# Substitutions in a nanobody against a DUF433 domain-containing protein

The target is a DUF433 domain-containing protein from Verrucomicrobiae.

Target sequence: MPAQTMPHIWRDASGEAWIDETPYKVVHLAAEHLAHGWSAETLHENHPDLTLAQIYAALAWFYDHAEEIESQIQTQQQKADELLKKMGSHAVQQRLSRLKAGQVS

Starting nanobody, numbered sequentially along the chain: QVQLAETGGGLVQPGGARTLSCAASESILSIAYVGWYRQAPGKPRELVAEIKLRGSTVYGDSLKGRFTISRDNAANTVNLQMNNLAPEDTALYYCNAVAPEGLYVEYYWGQGTQVTVSS

This is the structural model for those sequences.
Amino acid sequence: MPAQTMPHIWRDASGEAWIDETPYKVVHLAAEHLAHGWSAETLHENHPDLTLAQIYAALAWFYDHAEEIESQIQTQQQKADELLKKMGSHAVQQRLSRLKAGQVS
Amino acid sequence: QVQLAETGGGLVQPGGARTLSCAASESILSIAYVGWYRQAPGKPRELVAEIKLRGSTVYGDSLKGRFTISRDNAANTVNLQMNNLAPEDTALYYCNAVAPEGLYVEYYWGQGTQVTVSS
């Protein structure tokens, strides 16, 4: 039974890949890596509660399962984009106009 | 919008017991990394206990096995059982939950519940 494990990475019942018992999933680090071009060292600077070993394991997992992880990222990004469109340009534009004017609401 | 609420605080006699409860307004505690912390006046905040995503627990060094953290997924609570309380346990106790939200990890804190141990 314990034949083949990935160091630091495990899948839950839904197939999501987690980093040890931390609150981080592989998808969280992969999204930052892809969006910002962050290296493992830069990821570590931004997540000092993770070890470099955990971060490298997450990146290795990502590159071994890139289609799956990138699809998850695209789905979440599409959900966020669609939500912004459905909230209406009125509400979004009012908030953006106030931020551009230096006000916070 | 997730909100955490601590209950169970109050005045207790030395040697007494208390159970603190951390409840969430949504069912997130079964997928959350949850901790209890305490802060006495003029002292830094310290970890009391944490229960990790897969159920393992960690306790603060000075607690001498007197405290037990547990998760009740049916009630959506994380509880801290405190036994043999002493005046040095007097503090504001608050819970923290760390859980995934989409592509991010979110941090939630309660407002805290005061435990006061008197003679």

All structures here are computer models, and the effects on binding are predicted from their interfaces rather than measured.

1. Phenylalanine in place of Leu103, in the binder's CDR3 loop, is predicted to destabilize the complex. Neither the starting design nor the mutant adopts a reliable binding orientation, so contacts cannot explain the difference. The starting design remains the parent sequence.

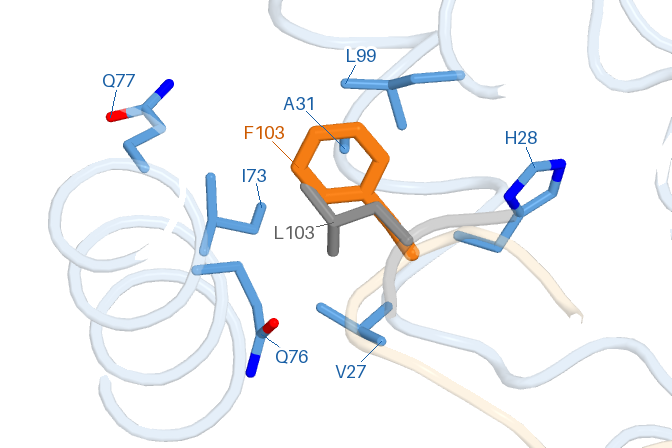
Phenylalanine (orange) in place of binder Leu103 (gray), with target residues in blue, including Val27, Ala31 and Gln76. These views use one predicted model apiece and draw its polar contacts as dashes; some don't hold up in repeat predictions, and the text doesn't count them.

2. Isoleucine in place of Arg54 and glycine in place of Ser56, both in CDR2, are together predicted to be harmful. The loop gives up a positive charge and a hydroxyl group, but with both designs uncertainly placed, the cause is unclear. Neither substitution is kept.

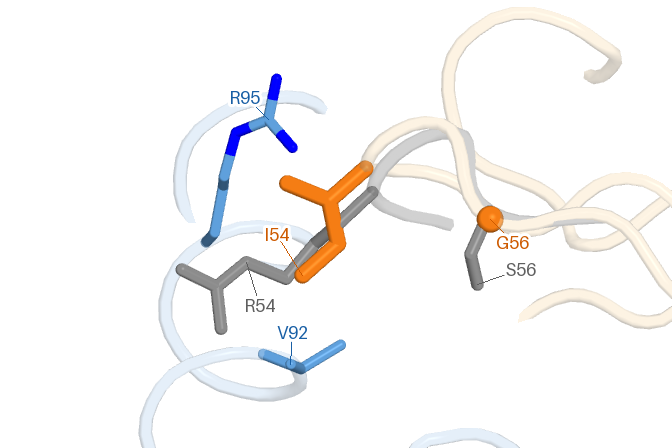
Isoleucine and glycine in place of Arg54 and Ser56, with the old binder laid onto the new pose and target Val92 and Arg95 shown.

3. With lysine in place of Pro100 in CDR3, the complex is predicted to be less stable. A flexible, charged residue replaces one that restrains the backbone, though neither model is dependable enough to tie the result to a contact. Proline stays.

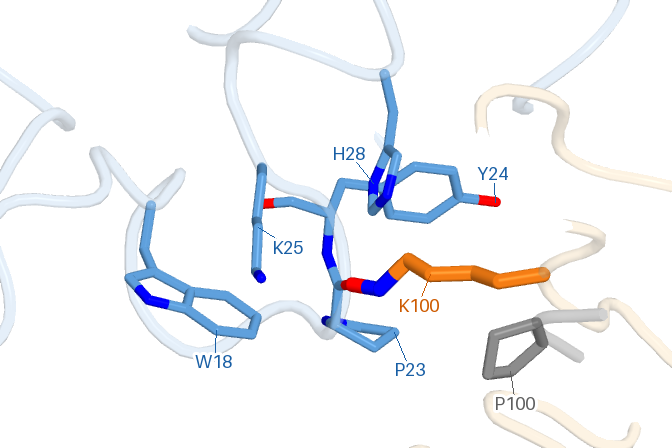
Lysine in place of Pro100, with the old binder laid onto the new pose, near target Trp18, Pro23 and Lys25.

4. Aspartate in place of Leu29, in CDR1, is predicted to stabilize the complex. The binder now takes up a defined orientation, yet Asp29 has no consistent partner on the target. The benefit may be indirect, perhaps an effect on loop shape when a hydrophobic side chain gives way to one that prefers water. This mutant becomes the parent sequence.

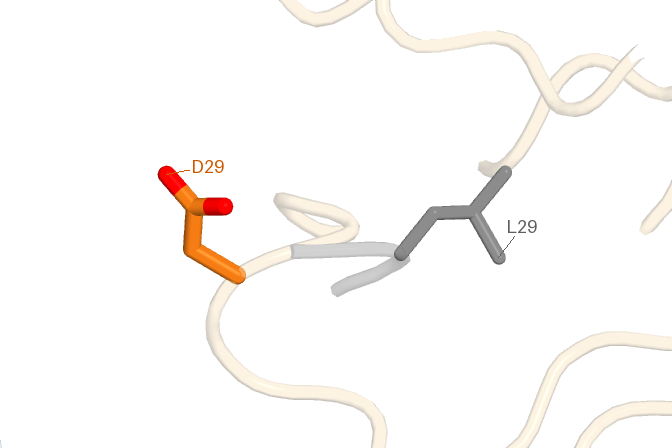
Aspartate in place of Leu29, with the old binder laid onto the new pose and no target residue near enough to draw.

5. Serine in place of Tyr104 and glycine in place of Glu106, both in CDR3, are predicted to be helpful as a pair. The contacts do not show why: binder position 104 only grazes target His28 before and after, and position 106 has no lasting contact in either design. Less bulk, loss of a charge or a freer backbone could each contribute. Both substitutions join Asp29 in the parent sequence.

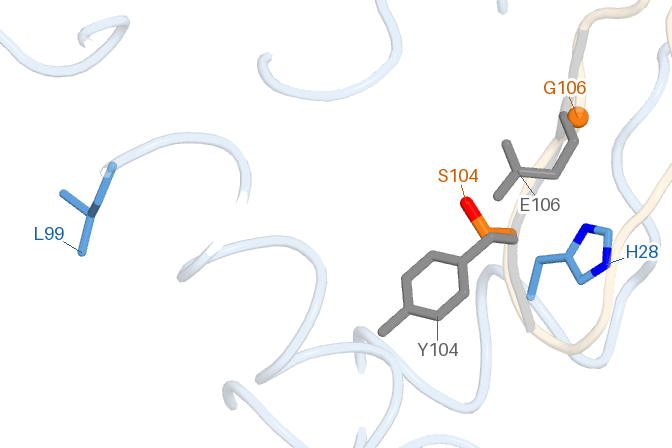
Serine and glycine in place of Tyr104 and Glu106, with target His28 and Leu99.

6. Methionine in place of Tyr33, in CDR1, is predicted to destabilize the complex. The tyrosine lies against target Thr22 and Pro23, whereas methionine keeps only Pro23. Aromatic rings pack well against proline, and a flexible chain probably covers this target loop less fully. A new contact between binder Leu103 and target Ile73 does not make up the loss, and Tyr33 is retained.

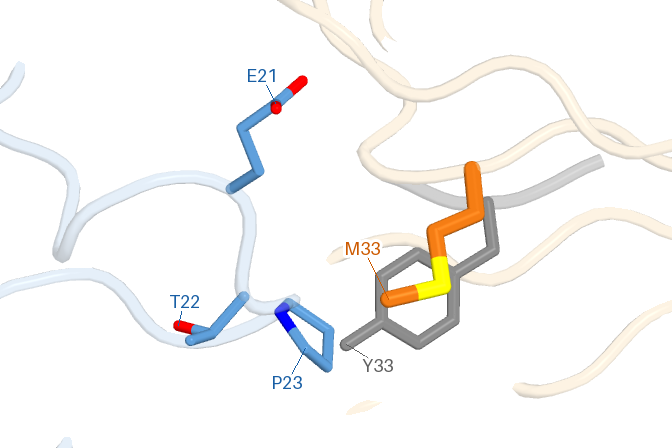
Methionine in place of Tyr33, beside target Glu21, Thr22 and Pro23.

7. Tyrosine in place of Val98, in CDR3, is predicted to be very harmful. The compact valine rests on target Pro23, a good nonpolar match, while the mutant has no reliable placement. A plausible reading is that the much larger ring does not fit against this loop. The parent sequence is unchanged.

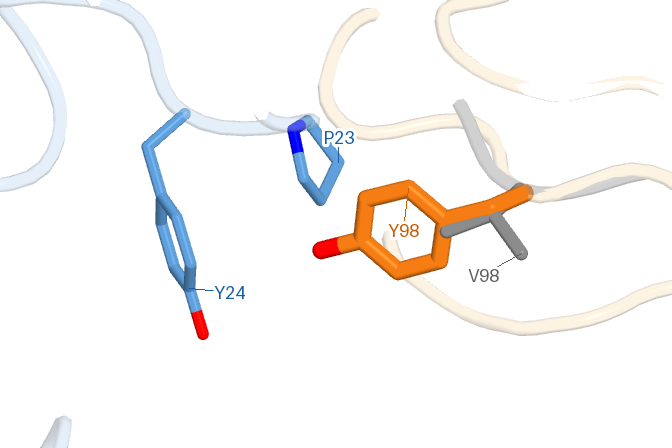
Tyrosine in place of Val98, superimposed on the earlier pose, with target Pro23 and Tyr24.

8. Tyrosine in place of Leu53, combined with asparagine in place of Arg54, is predicted to destabilize the complex greatly. In the parent's CDR2, Leu53 makes hydrophobic contact with target Trp10 and Trp18, both in strands. Arg54 lies along target Trp10 and Glu21 and forms a backbone hydrogen bond with that glutamate. The mutant loses its defined orientation, possibly through crowding at 53, a shorter reach at 54, or both. It is discarded.

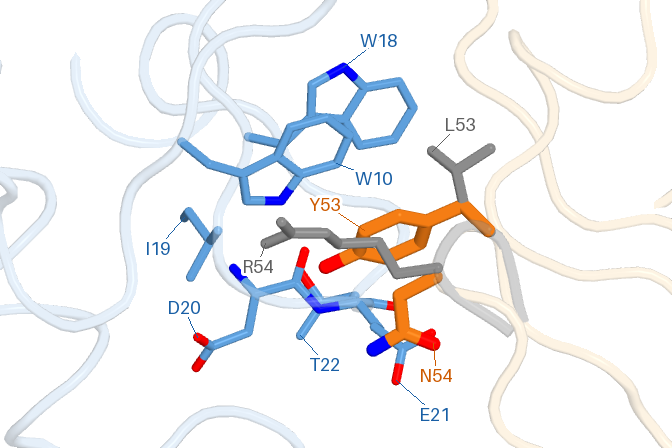
Tyrosine and asparagine in place of Leu53 and Arg54, superimposed on the earlier pose, near target Trp10, Trp18 and Glu21.

9. For glycine in place of Lys52 together with phenylalanine in place of Leu103, the prediction is a large loss of stability. Lys52 in CDR2 normally meets the oppositely charged target Glu21, and Leu103 fits against Val27, Ala31 and Gln76 on the target's helices. The mutant cannot be placed with confidence. Because two separate patches change at once, neither substitution can take the blame alone, and neither is kept.

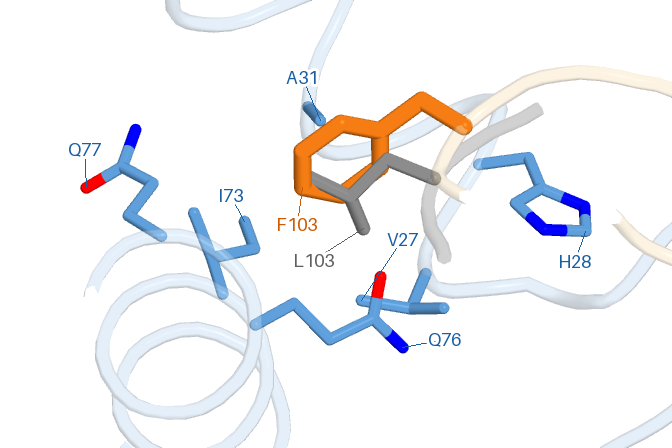
Phenylalanine in place of Leu103, near target Val27, Ala31, Ile73 and Gln76.

10. Arginine in place of Lys52 is predicted to be harmless, leaving stability about the same. Either side chain lies against target Glu21, which suggests that a long, positively charged residue serves here whatever the shape of its tip. With no clear gain, the parent sequence keeps lysine.

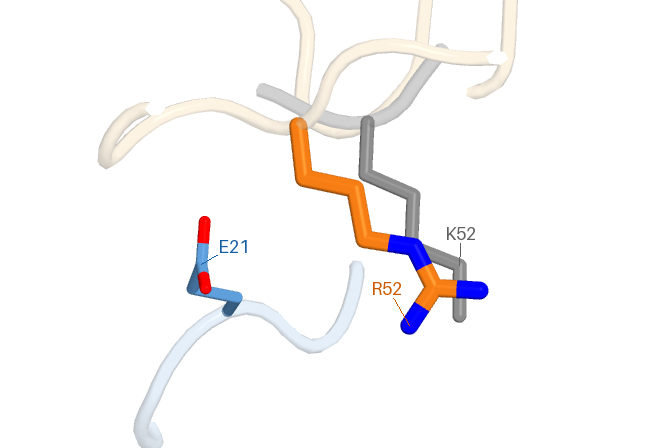
Arginine in place of Lys52, beside target Glu21.

11. Aspartate in place of Tyr33 is predicted to be severely destabilizing. The ring that covers target Thr22 and Pro23 is gone, and the binding orientation becomes uncertain. A short carboxylate offers little surface for packing and may also be repelled by target Glu21. Like the methionine result, this points to a preference for the ring, and tyrosine stays.

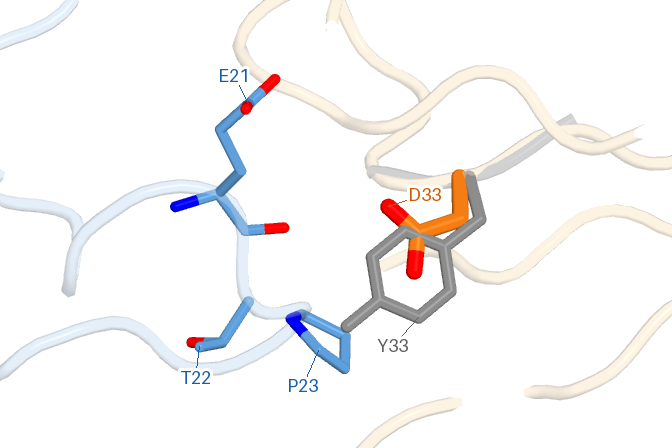
Aspartate in place of Tyr33, superimposed on the earlier pose, with target Glu21, Thr22 and Pro23.

12. Phenylalanine in place of Leu53 is predicted to do great harm. Leucine sits against target Trp10 and Trp18, but the mutant finds no dependable orientation. Although an aromatic ring might seem a natural partner for tryptophans, this single substitution suggests that size and shape limit what fits. It is not carried forward.

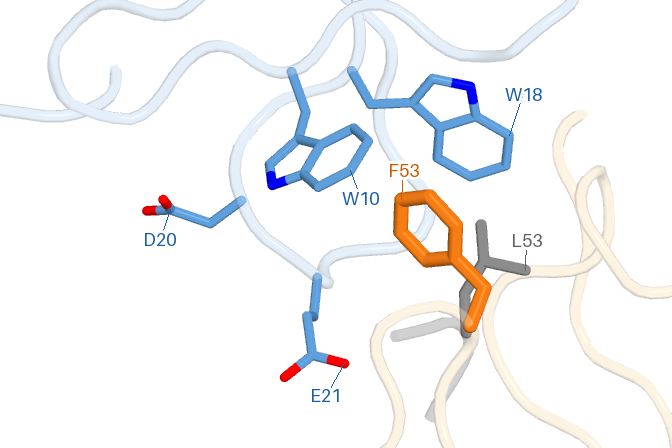
Phenylalanine in place of Leu53, with target Trp10, Trp18, Asp20 and Glu21.

13. The mutant with methionine in place of Leu53 and valine in place of Pro100 is predicted to form a far less stable complex. In the parent, Leu53 touches both target tryptophans, and Pro100 nestles against target Trp18, Lys25 and His28. Both replacements are nonpolar, yet the binder's placement becomes unreliable, so hydrophobicity alone seems insufficient. Methionine's length or the loss of proline's rigidity could be responsible. The parent sequence stands.

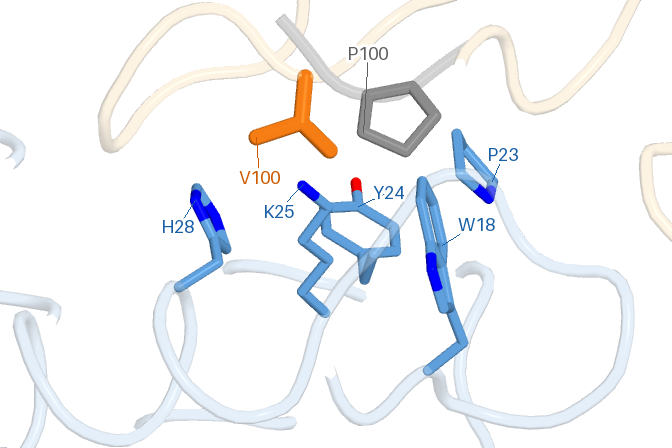
Valine in place of Pro100, near target Trp18, Lys25 and His28.

14. Proline in place of Leu53 and threonine in place of Val98 are jointly predicted to be very harmful. The original residues meet the target's tryptophan pair and Pro23, respectively, while the mutant has no settled orientation. Proline may distort CDR2, and threonine brings a hydroxyl to a nonpolar contact. Their effects cannot be separated, and both are dropped.

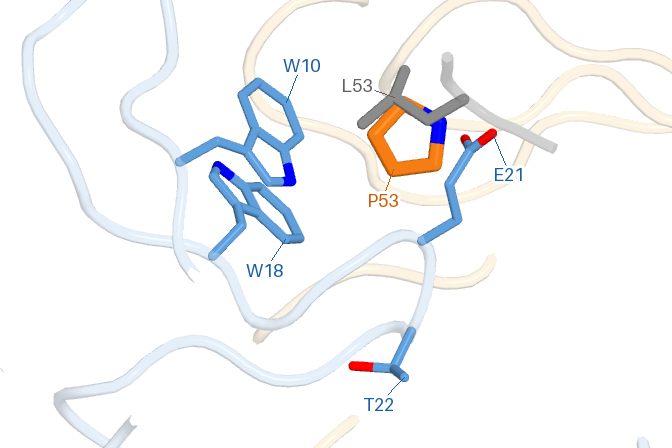
Proline in place of Leu53, with target Trp10, Trp18, Glu21 and Thr22.

15. Isoleucine in place of Ala32, along with methionine in place of Pro100, is predicted to destabilize the complex sharply. The small Ala32 in CDR1 abuts target Pro23, and binder Pro100 meets target Trp18, Lys25 and His28. No trustworthy interface emerges for the mutant. Added bulk at either site, or a looser CDR3, might account for this, and the parent sequence is retained.

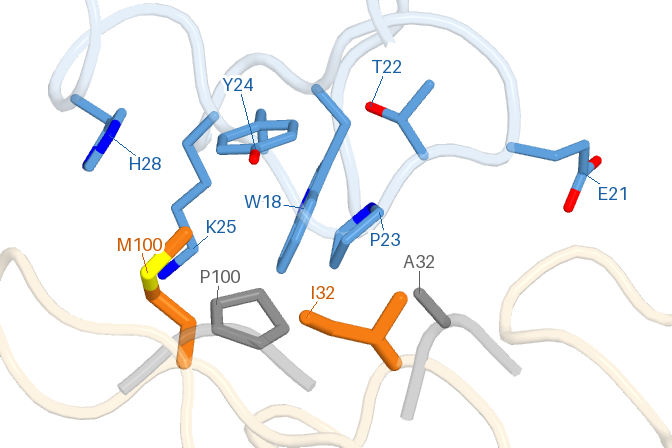
Isoleucine and methionine in place of Ala32 and Pro100, near target Trp18, Pro23, Lys25 and His28.

16. Arginine in place of Ser30, along with valine in place of Leu53, is predicted to stabilize the complex greatly. In CDR1, Arg30 only brushes target Trp18, as serine does. Val53 keeps leucine's contacts with target Trp10 and Trp18 and adds Glu21, while binder Pro100 gains contact with target Pro23. The shorter, branched valine may let the binder seat more closely, although neither substitution is tested alone. Both are kept.

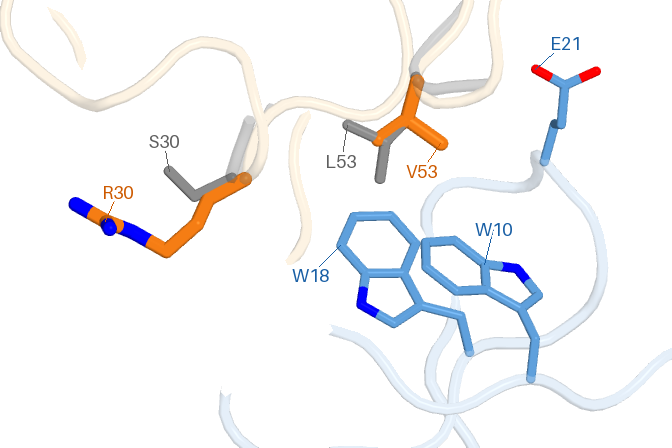
Arginine and valine in place of Ser30 and Leu53, with target Trp10, Trp18 and Glu21.

Mutant 16 is the best design overall, carrying Asp29, Arg30, Val53, Ser104 and Gly106. Its interface is modelled with confidence, and its complex is predicted to be far more stable than that of the starting design.

Final sequence: QVQLAETGGGLVQPGGARTLSCAASESIDRIAYVGWYRQAPGKPRELVAEIKVRGSTVYGDSLKGRFTISRDNAANTVNLQMNNLAPEDTALYYCNAVAPEGLSVGYYWGQGTQVTVSS

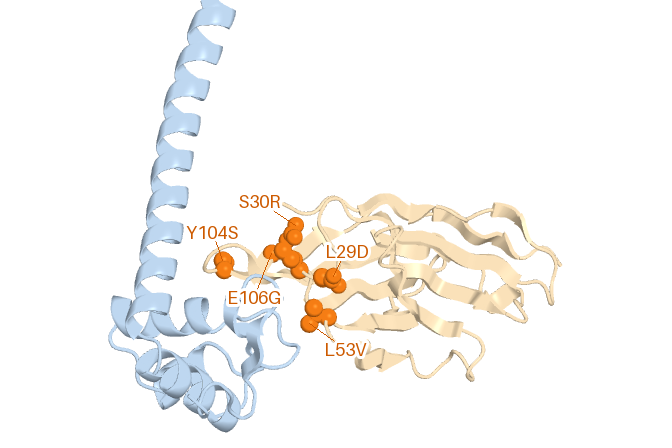
The final complex, with the target pale blue, the binder pale orange and the side chains that differ from the start as orange spheres.

The predictions favor a binder that surrounds the target loop from Glu21 to Lys25. Binder Ala32, Tyr33, Val98, Pro100 and Val105 all converge on target Pro23, with an aromatic ring apparently preferred at 33 and compact nonpolar residues around it. CDR2 holds target Glu21 through a long, positive side chain at 52 and hydrogen bonds from Arg54, Gly55 and Ser56, the first two involving backbone. A small, branched aliphatic residue at binder position 53 suits target Trp10 and Trp18, while binder Leu103 covers the helical patch.

At the margins, the predictions favor Asp29, the pair Ser104 and Gly106, and Arg30 in company with Val53. They argue against aromatic bulk at binder positions 53, 98 and 103, and against trading Tyr33 for methionine or aspartate. Pro100 is also best retained, though the evidence there comes mostly from double mutants.